A largely helical face of a rhodanese domain protein from Kangiellaceae poses a mixed chemical problem: hydrophobic side chains lie among amides and charges, so a binder must cover the former while satisfying the latter. Here the binder is a nanobody, and each mutant is compared with the current lead, the best design so far. All structures and changes in binding are computed, and none has been confirmed experimentally.

Target sequence: MSTFEWQESDQVQLISPEQLKQWASQQDAPLVIDVRNEDEHKTDKQQLKFVIDESLKNIPITEFGSHINQLDPDQPIVLVCQVGQKSFNAASLLIQADFSCVYSLHGGMEALKRSEE

Starting nanobody, numbered sequentially: EVQLLESGGGLVQPGGSLRLSCAASGFTGSKDIMSWVRQAPGKGPEWVSGISGSGSFIYYARSVKGRFTISRDNSKNTLYLQMNSLRAEDTAVYYCARIALDSDYPLTPLGSPYRGQGTLVTVSS

Predicted starting complex, target first:
């Protein structure tokens, strides 16, 4: 049985769609944050819910900074955007704010959707 | 268009204090994160501190935590950095910058198109 073994880091870590699907199914599943706008999130919500059911949040990138204080800096977080660049930027900010376990989904929602074919 | 002008740098002895200011024009950044970035001579740039538009989120680099305080005055459209207990390693050109998380380019300290020209802080005996 395969298990994703996440780790703390002072740098942004990349995670593949397959790794994220595995981790999301575990008891220690991360908080997953979609930084796309609300409309993009809603369009994909059912597909994301099927893959990442319990820990999905939408915090649009334009509002991201005002929500950081409400996040637990010790909890594992995976950031997602459409193709991976904006989520990497948001992840980089969390690392600067001393968050201990921050991942960005490599290839974003486009890669995740392709992995569901 | 946002334009940023830093001021308040100068020569100060170790243990001293200095307050930097960043005057913004065109700045309406109630939603934007503003930051202080510094670059020491011959070194790469480093993030120092940042503050959200509402002030609800603030961060500091580990090297300055407890010594520096970031703040903003929305009525004056001004960002501040209060620097206390200054050390020689704090010597650098200090820039204020707007953090553009929604960029299609990697977030880097000096890569943002929204930063000022800088103000020099020298900490020396």
């Amino acid at each position: 049985m395969s298990t994703f073994e996440w780790q703390e880091s002072d740098q942004v870590q990349l995670i593949s769609p397959e790794q994220l699907k595995q981790w999301a199914s575990q008891q220690d599943a991360p908080l997953v944050i979609d930084v796309r706008n609300e409309d993009e999130h809603k369009t994909d919500k059912q597909q994301l819910k099927f893959v990442i059911d319990e820990s999905l949040k939408n915090i649009p990138i334009t509002e991201f900074g005002s929500h950081i204080n409400q996040l637990d800096p010790d909890q594992p977080i995976v950031l997602v955007c459409q193709v991976g660049q904006k989520s990497f930027n948001a992840a980089s900010l969390l690392i600067q704010a001393d968050f201990s376990c921050v991942y960005s989904l490599h290839g974003g929602m486009e890669a995740l959707k392709r992995s569901e074919e | 268009e946002v334009q940023l002008l830093e001021s308040g740098g100068g020569l100060v002895q170790p243990g001293g204090s200095l307050r930097l200011s960043c005057a913004a024009s065109g700045f309406t950044g109630s939603k934007d994160i503003m930051s202080w970035v510094r670059q020491a001579p011959g070194k790469g740039p480093e993030w120092v501190s940042g503050i959200s538009g509402s002030g609800s989120f603030i961060y500091y680099a580990r090297s300055v935590k407890g010594r520096f305080t970031i703040s903003r005055d929305n009525s004056k459209n001004t960002l501040y950095l209060q620097m206390n207990s200054l050390r020689a390693e704090d010597t650098a050109v200090y820039y204020c910058a707007r953090i553009a998380l929604d960029s299609d380019y990697p977030l880097t300290p000096l890569g943002s198109p929204y930063r000022g020209q800088g103000t020099l802080v020298t900490v020396s005996s």

Initially, the binder's CDR3 backbone hydrogen-bonds to target Asn89, its CDR2 aromatics cover target Ile68, Leu93 and Ala97, and its framework Arg62 and Lys65 pair with target Asp98.

## K31A and L107P

Together, K31A and L107P are expected to reduce affinity. Lys31 in CDR1 only grazes target Thr62, whereas Leu107 in CDR3 rests against target Asn89 and hydrogen-bonds to it through the backbone. Proline lacks an amide hydrogen and could disturb this arrangement, although the mutant cannot be placed reliably.

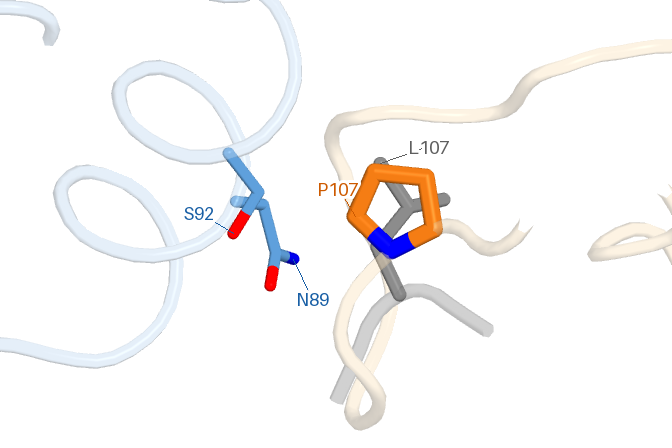
L107P beside target Asn89 and Ser92, with the old side chain gray, the new one orange and target residues blue. The close-ups each come from a single predicted structure, whose polar contacts are dashed; only those that persist from model to model count as bonds in the text.

## S56Y and L107P

With S56Y and L107P, computed binding goes down sharply. Ser56 in CDR2 makes a backbone hydrogen bond to target Asn69, so bulky tyrosine and rigid proline may disrupt polar anchors in separate loops. No dependable structure confirms this.

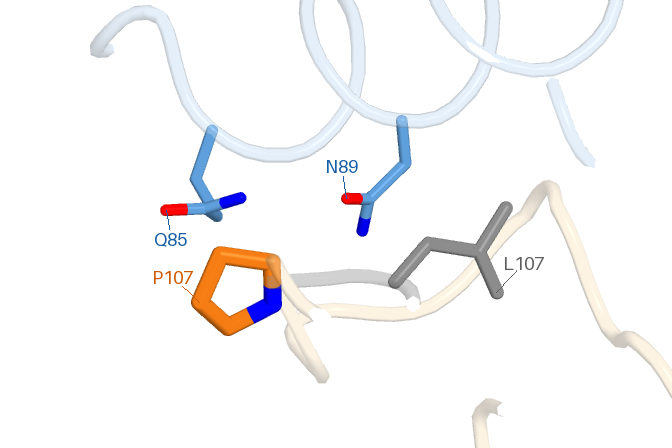
L107P overlaid on the lead's pose, near target Gln85 and Asn89.

## F57L and L101W

The F57L, L101W mutant is predicted to bind far worse. Binder Phe57 covers target Ile68, Asn69 and Ala97, while binder Leu101 nestles among target Ile61, Phe64, Asn89 and Leu93. The new geometry is uncertain, but leucine may underfill the first patch and tryptophan crowd the second.

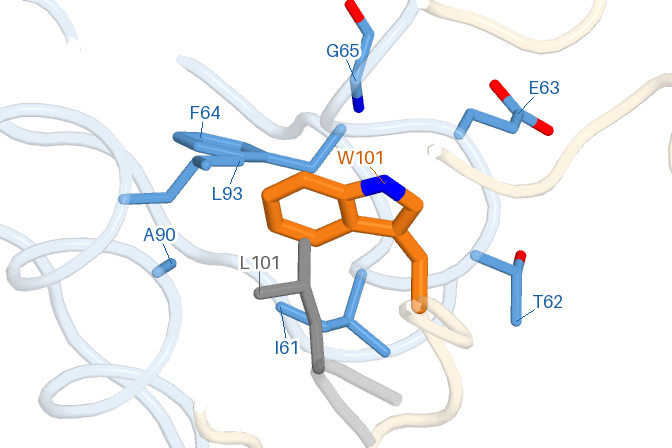
L101W overlaid on the lead's pose, near target Ile61, Phe64 and Leu93.

## S54D and I58S

The CDR2 mutations S54D and I58S are expected to enhance affinity, and both are carried forward. Neither position contacts the target steadily, before or after. A salt bridge appears between binder Asp102 and target Lys86, which may contribute, though the contacts do not explain how it arises.

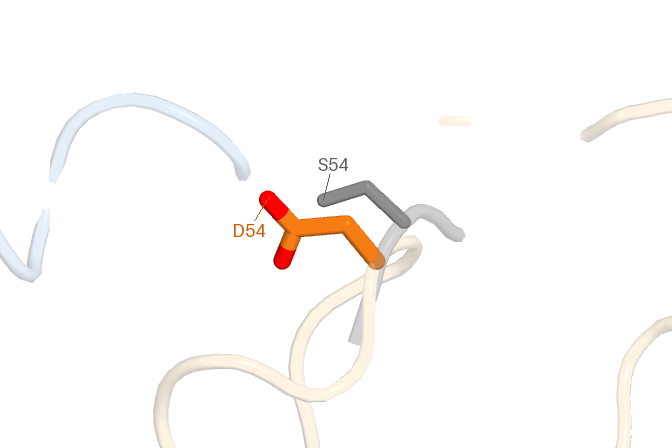
S54D, with no target residue close enough to be drawn.

## K31D and D102G

Combining K31D with D102G is predicted to be strongly deleterious, leaving no trustworthy pose. Binder Lys31 only skims the target around Thr62, but Asp102 in CDR3 lies against target Ile61 and pairs with target Lys86. Glycine cannot supply that charge and may also loosen the loop.

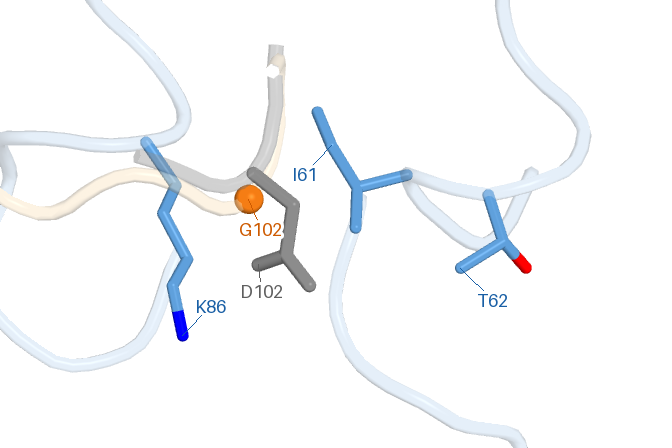
D102G beside target Ile61, Thr62 and Lys86.

## D32S and A100D

Computed binding goes up with D32S and A100D, making this mutant the current lead. Position 32 in CDR1 gives up a marginal contact with target Thr62, position 100 in CDR3 still just brushes target Asn89, and binder Ile33 loses its packing against target Leu93. These changes offer no clear explanation.

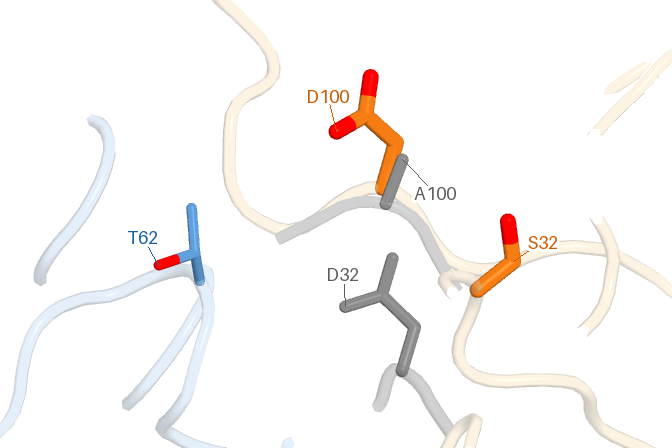
A100D and D32S, shown with target Thr62.

## F57L and L107H

F57L with L107H is expected to hurt considerably. In the current lead, Phe57 lies against target Ile68 and Asn69, and Leu107 against target Asn89. Losing the flat phenyl ring or introducing a polar imidazole could spoil this packing, but the mutant's placement is unresolved.

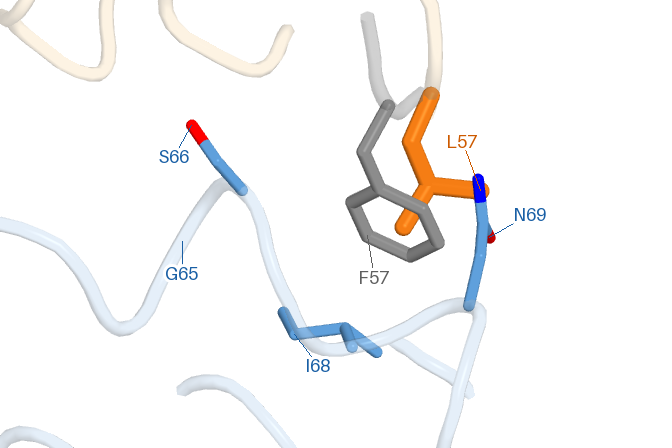
F57L beside target Gly65, Ser66, Ile68 and Asn69.

## Y59V and L101K

Y59V and L101K are expected to reduce affinity greatly. Tyr59 in CDR2 spans target Leu93, Gln96 and Ala97, probably beyond valine's reach, and lysine would bring a charge into the mostly hydrophobic site of binder Leu101. Without a reliable pose, both explanations remain inferences.

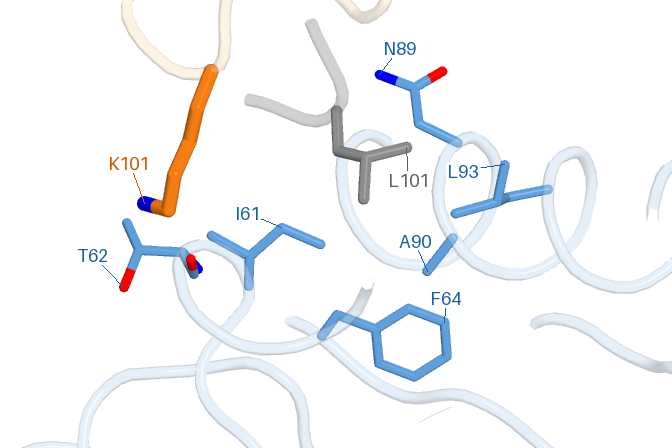
L101K overlaid on the lead's pose, near target Ile61, Phe64, Asn89 and Leu93.

## S58I and L107I

The mutant carrying S58I and L107I is predicted to bind better and becomes the current lead. Binder position 58 returns to isoleucine, still without steady contact. Ile107 keeps leucine's packing against target Asn89, recovers the backbone hydrogen bond seen in the starting design, and also reaches target Ser92. Its branched shape may suit this helix better, although the two mutations are not tested separately.

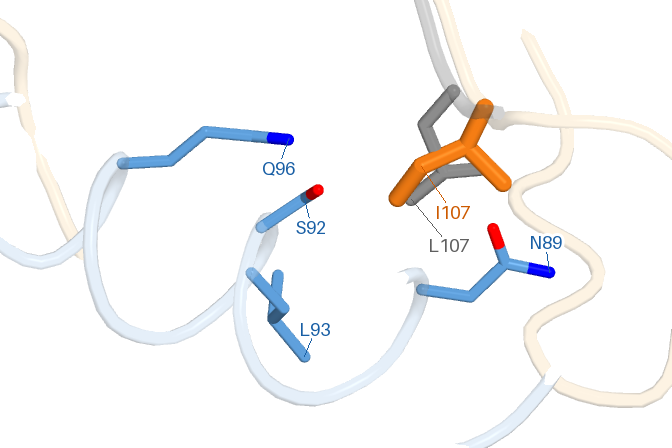
L107I beside target Asn89, Ser92, Leu93 and Gln96.

## I33R and P106K

After I33R and P106K, computed binding goes down steeply. Ile33 in CDR1 sits against target Gly65 in the current lead, and Pro106 in CDR3 lightly touches target Gln85 and Asn89. Long cationic side chains may fit poorly here, and losing proline may relax the loop; no convincing pose emerges.

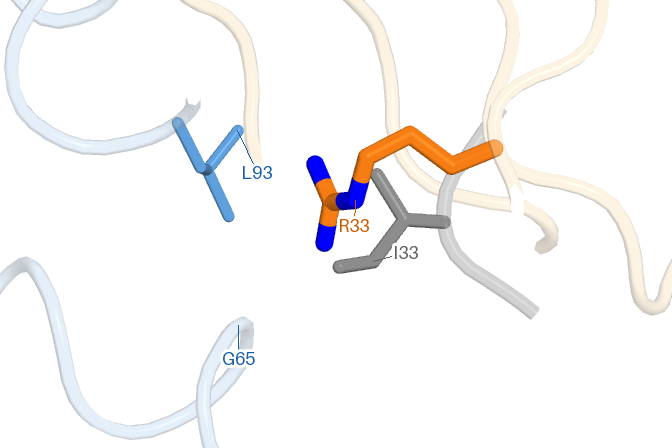
I33R beside target Gly65 and Leu93.

## F57Q and I99H

The pair F57Q and I99H is predicted to be highly deleterious. Binder Ile99 has only glancing contact with target Leu93 and Gln96, whereas binder Phe57 covers target Ile68, Asn69 and Ala97. Polar glutamine is plausibly a poor substitute for that ring, though the new contacts cannot be assigned.

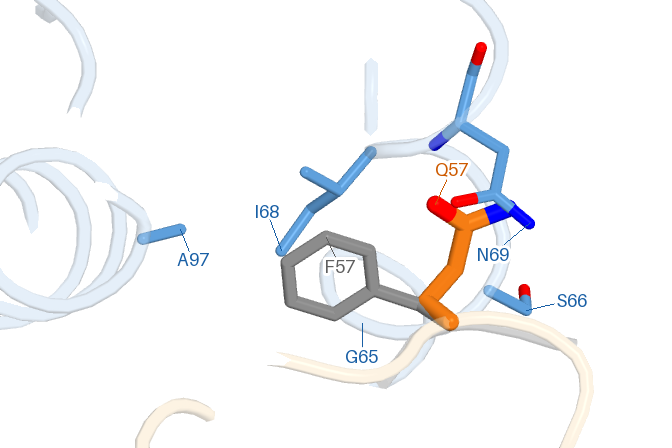
F57Q overlaid on the lead's pose, near target Ile68, Asn69 and Ala97.

## S52N and D102G

S52N and D102G are expected to hurt substantially. In CDR2, Asn52 retains serine's packing against target Gly65 and adds a hydrogen bond to its backbone. Binder Gly102, however, forfeits the salt bridge and scarcely reaches target Ile61 and Lys86. Packing also lapses between binder Leu101 and target Asn89, and between binder Ile107 and target Ser92, suggesting a wider loosening of CDR3 that outweighs the new bond.

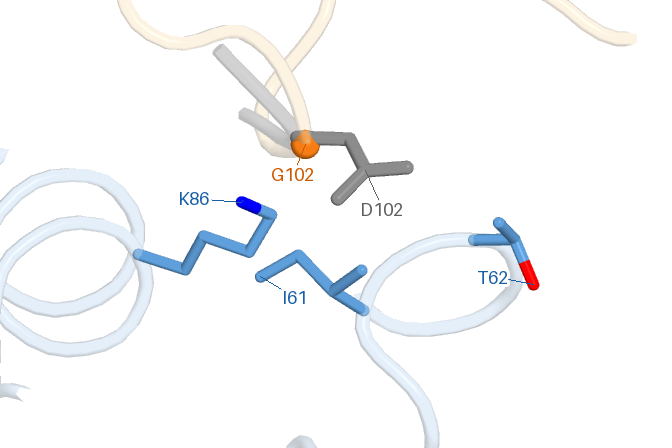
D102G with target Ile61, Thr62 and Lys86.

## G29F and Y105K

G29F together with Y105K is predicted to be beneficial, and both join the current lead. Position 29 in CDR1 has no lasting target contact in either form. In CDR3, Lys105 preserves tyrosine's backbone hydrogen bond to target Asn89, which may explain why the swap is tolerated but does not explain the gain.

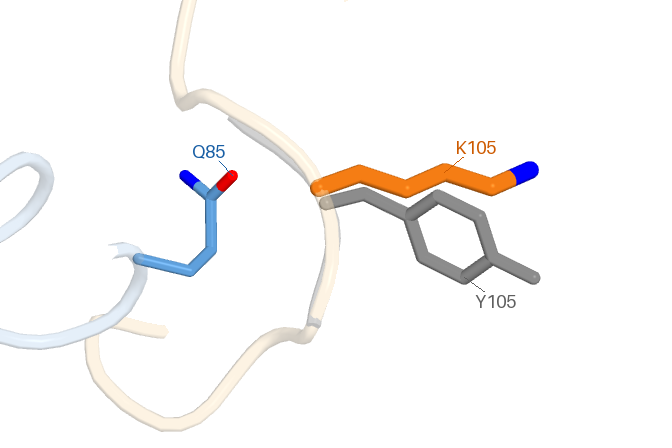
Y105K beside target Gln85.

## Y59R and D104R

With Y59R and D104R, the nanobody is predicted to bind much worse. Arg59 still meets target Ala97 but loses tyrosine's packing against target Leu93 and Gln96 and its hydrogen bond to the latter. Binder position 104 remains peripheral. Although binder Ser56 gains a hydrogen bond to the backbone of target Ser66, binder Arg62 loses its salt bridge to target Asp98, and binder Lys105 its bond to target Asn89. The disturbance thus appears to spread across the interface.

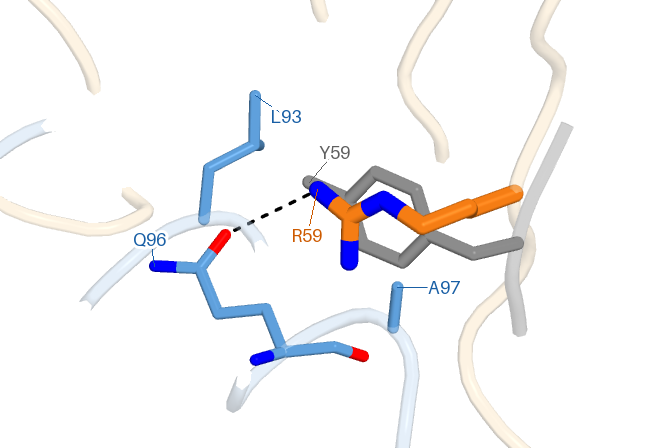
Y59R beside target Leu93, Gln96 and Ala97.

## S52M and Y59D

Computed binding goes far down with S52M and Y59D, and the pose becomes uncertain. Methionine may be too large where binder Ser52 approaches target Gly65, while aspartate would place a short, charged group where tyrosine covers target Leu93 and Ala97.

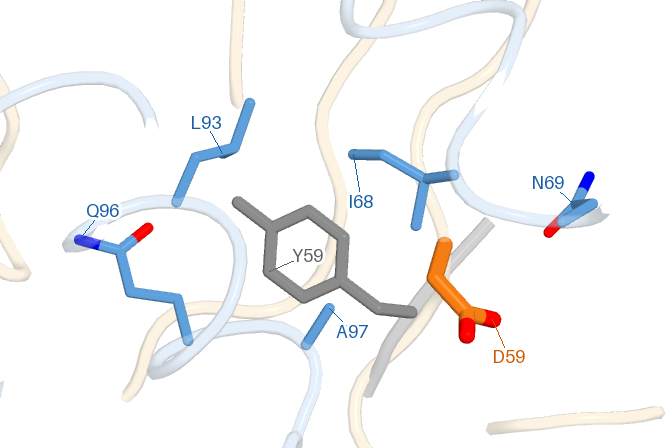
Y59D beside target Ile68, Asn69, Leu93, Gln96 and Ala97.

## D54Q and P106Q

D54Q and P106Q are expected to reduce affinity. Binder position 54 loses a faint contact with target Ser66, and position 106 shifts its packing from target Gln85 to target Phe88. That exchange may not compensate for losing proline's restraint on CDR3.

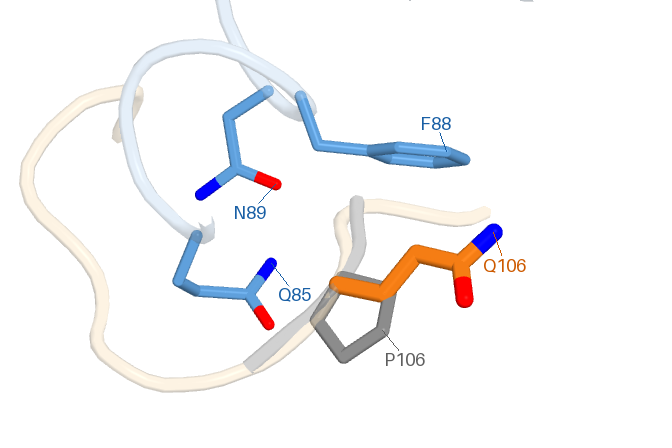
P106Q beside target Gln85, Phe88 and Asn89.

## The best design and its interface

The highest-ranked design carries G29F, D32S, S54D, A100D, Y105K and L107I. It is predicted to bind far better than the start, through a confidently modelled interface.

Final sequence: EVQLLESGGGLVQPGGSLRLSCAASGFTFSKSIMSWVRQAPGKGPEWVSGISGDGSFIYYARSVKGRFTISRDNSKNTLYLQMNSLRAEDTAVYYCARIDLDSDKPITPLGSPYRGQGTLVTVSS

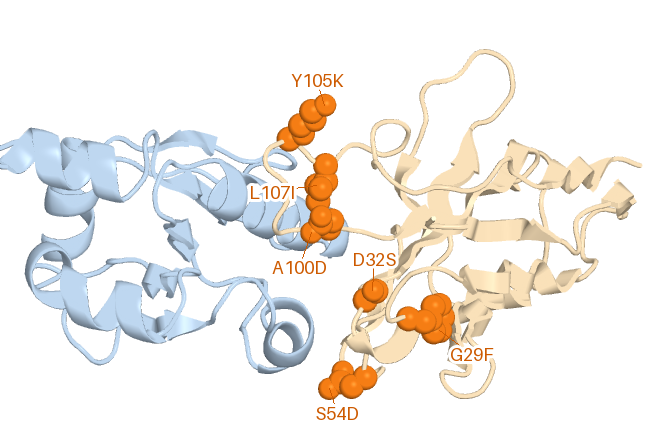
The final complex, with the target pale blue, the binder pale orange and side chains that differ from the start as orange spheres.

The predictions favor a binder that covers the target's hydrophobic surface with aromatic Phe57 and Tyr59 and medium-sized aliphatic Leu101 and Ile107. Its CDR3 backbone hydrogen-bonds to target Asn89 at positions 101, 103, 105 and 107, perhaps steadied by Pro106. Complementary charges flank this core, with binder Asp102 facing target Lys86, and binder Arg62 and Lys65 facing target Asp98. Binder Ile33 and the small Ser52 fit against target Gly65, and framework Trp47 against target Gln96.

The predictions disfavor binders that lose the ring at 57 or 59, add bulk or charge at 101, place glycine at 102, replace Pro106, or put proline or histidine at 107. Because the mutations come in pairs, these preferences for individual positions remain inferences.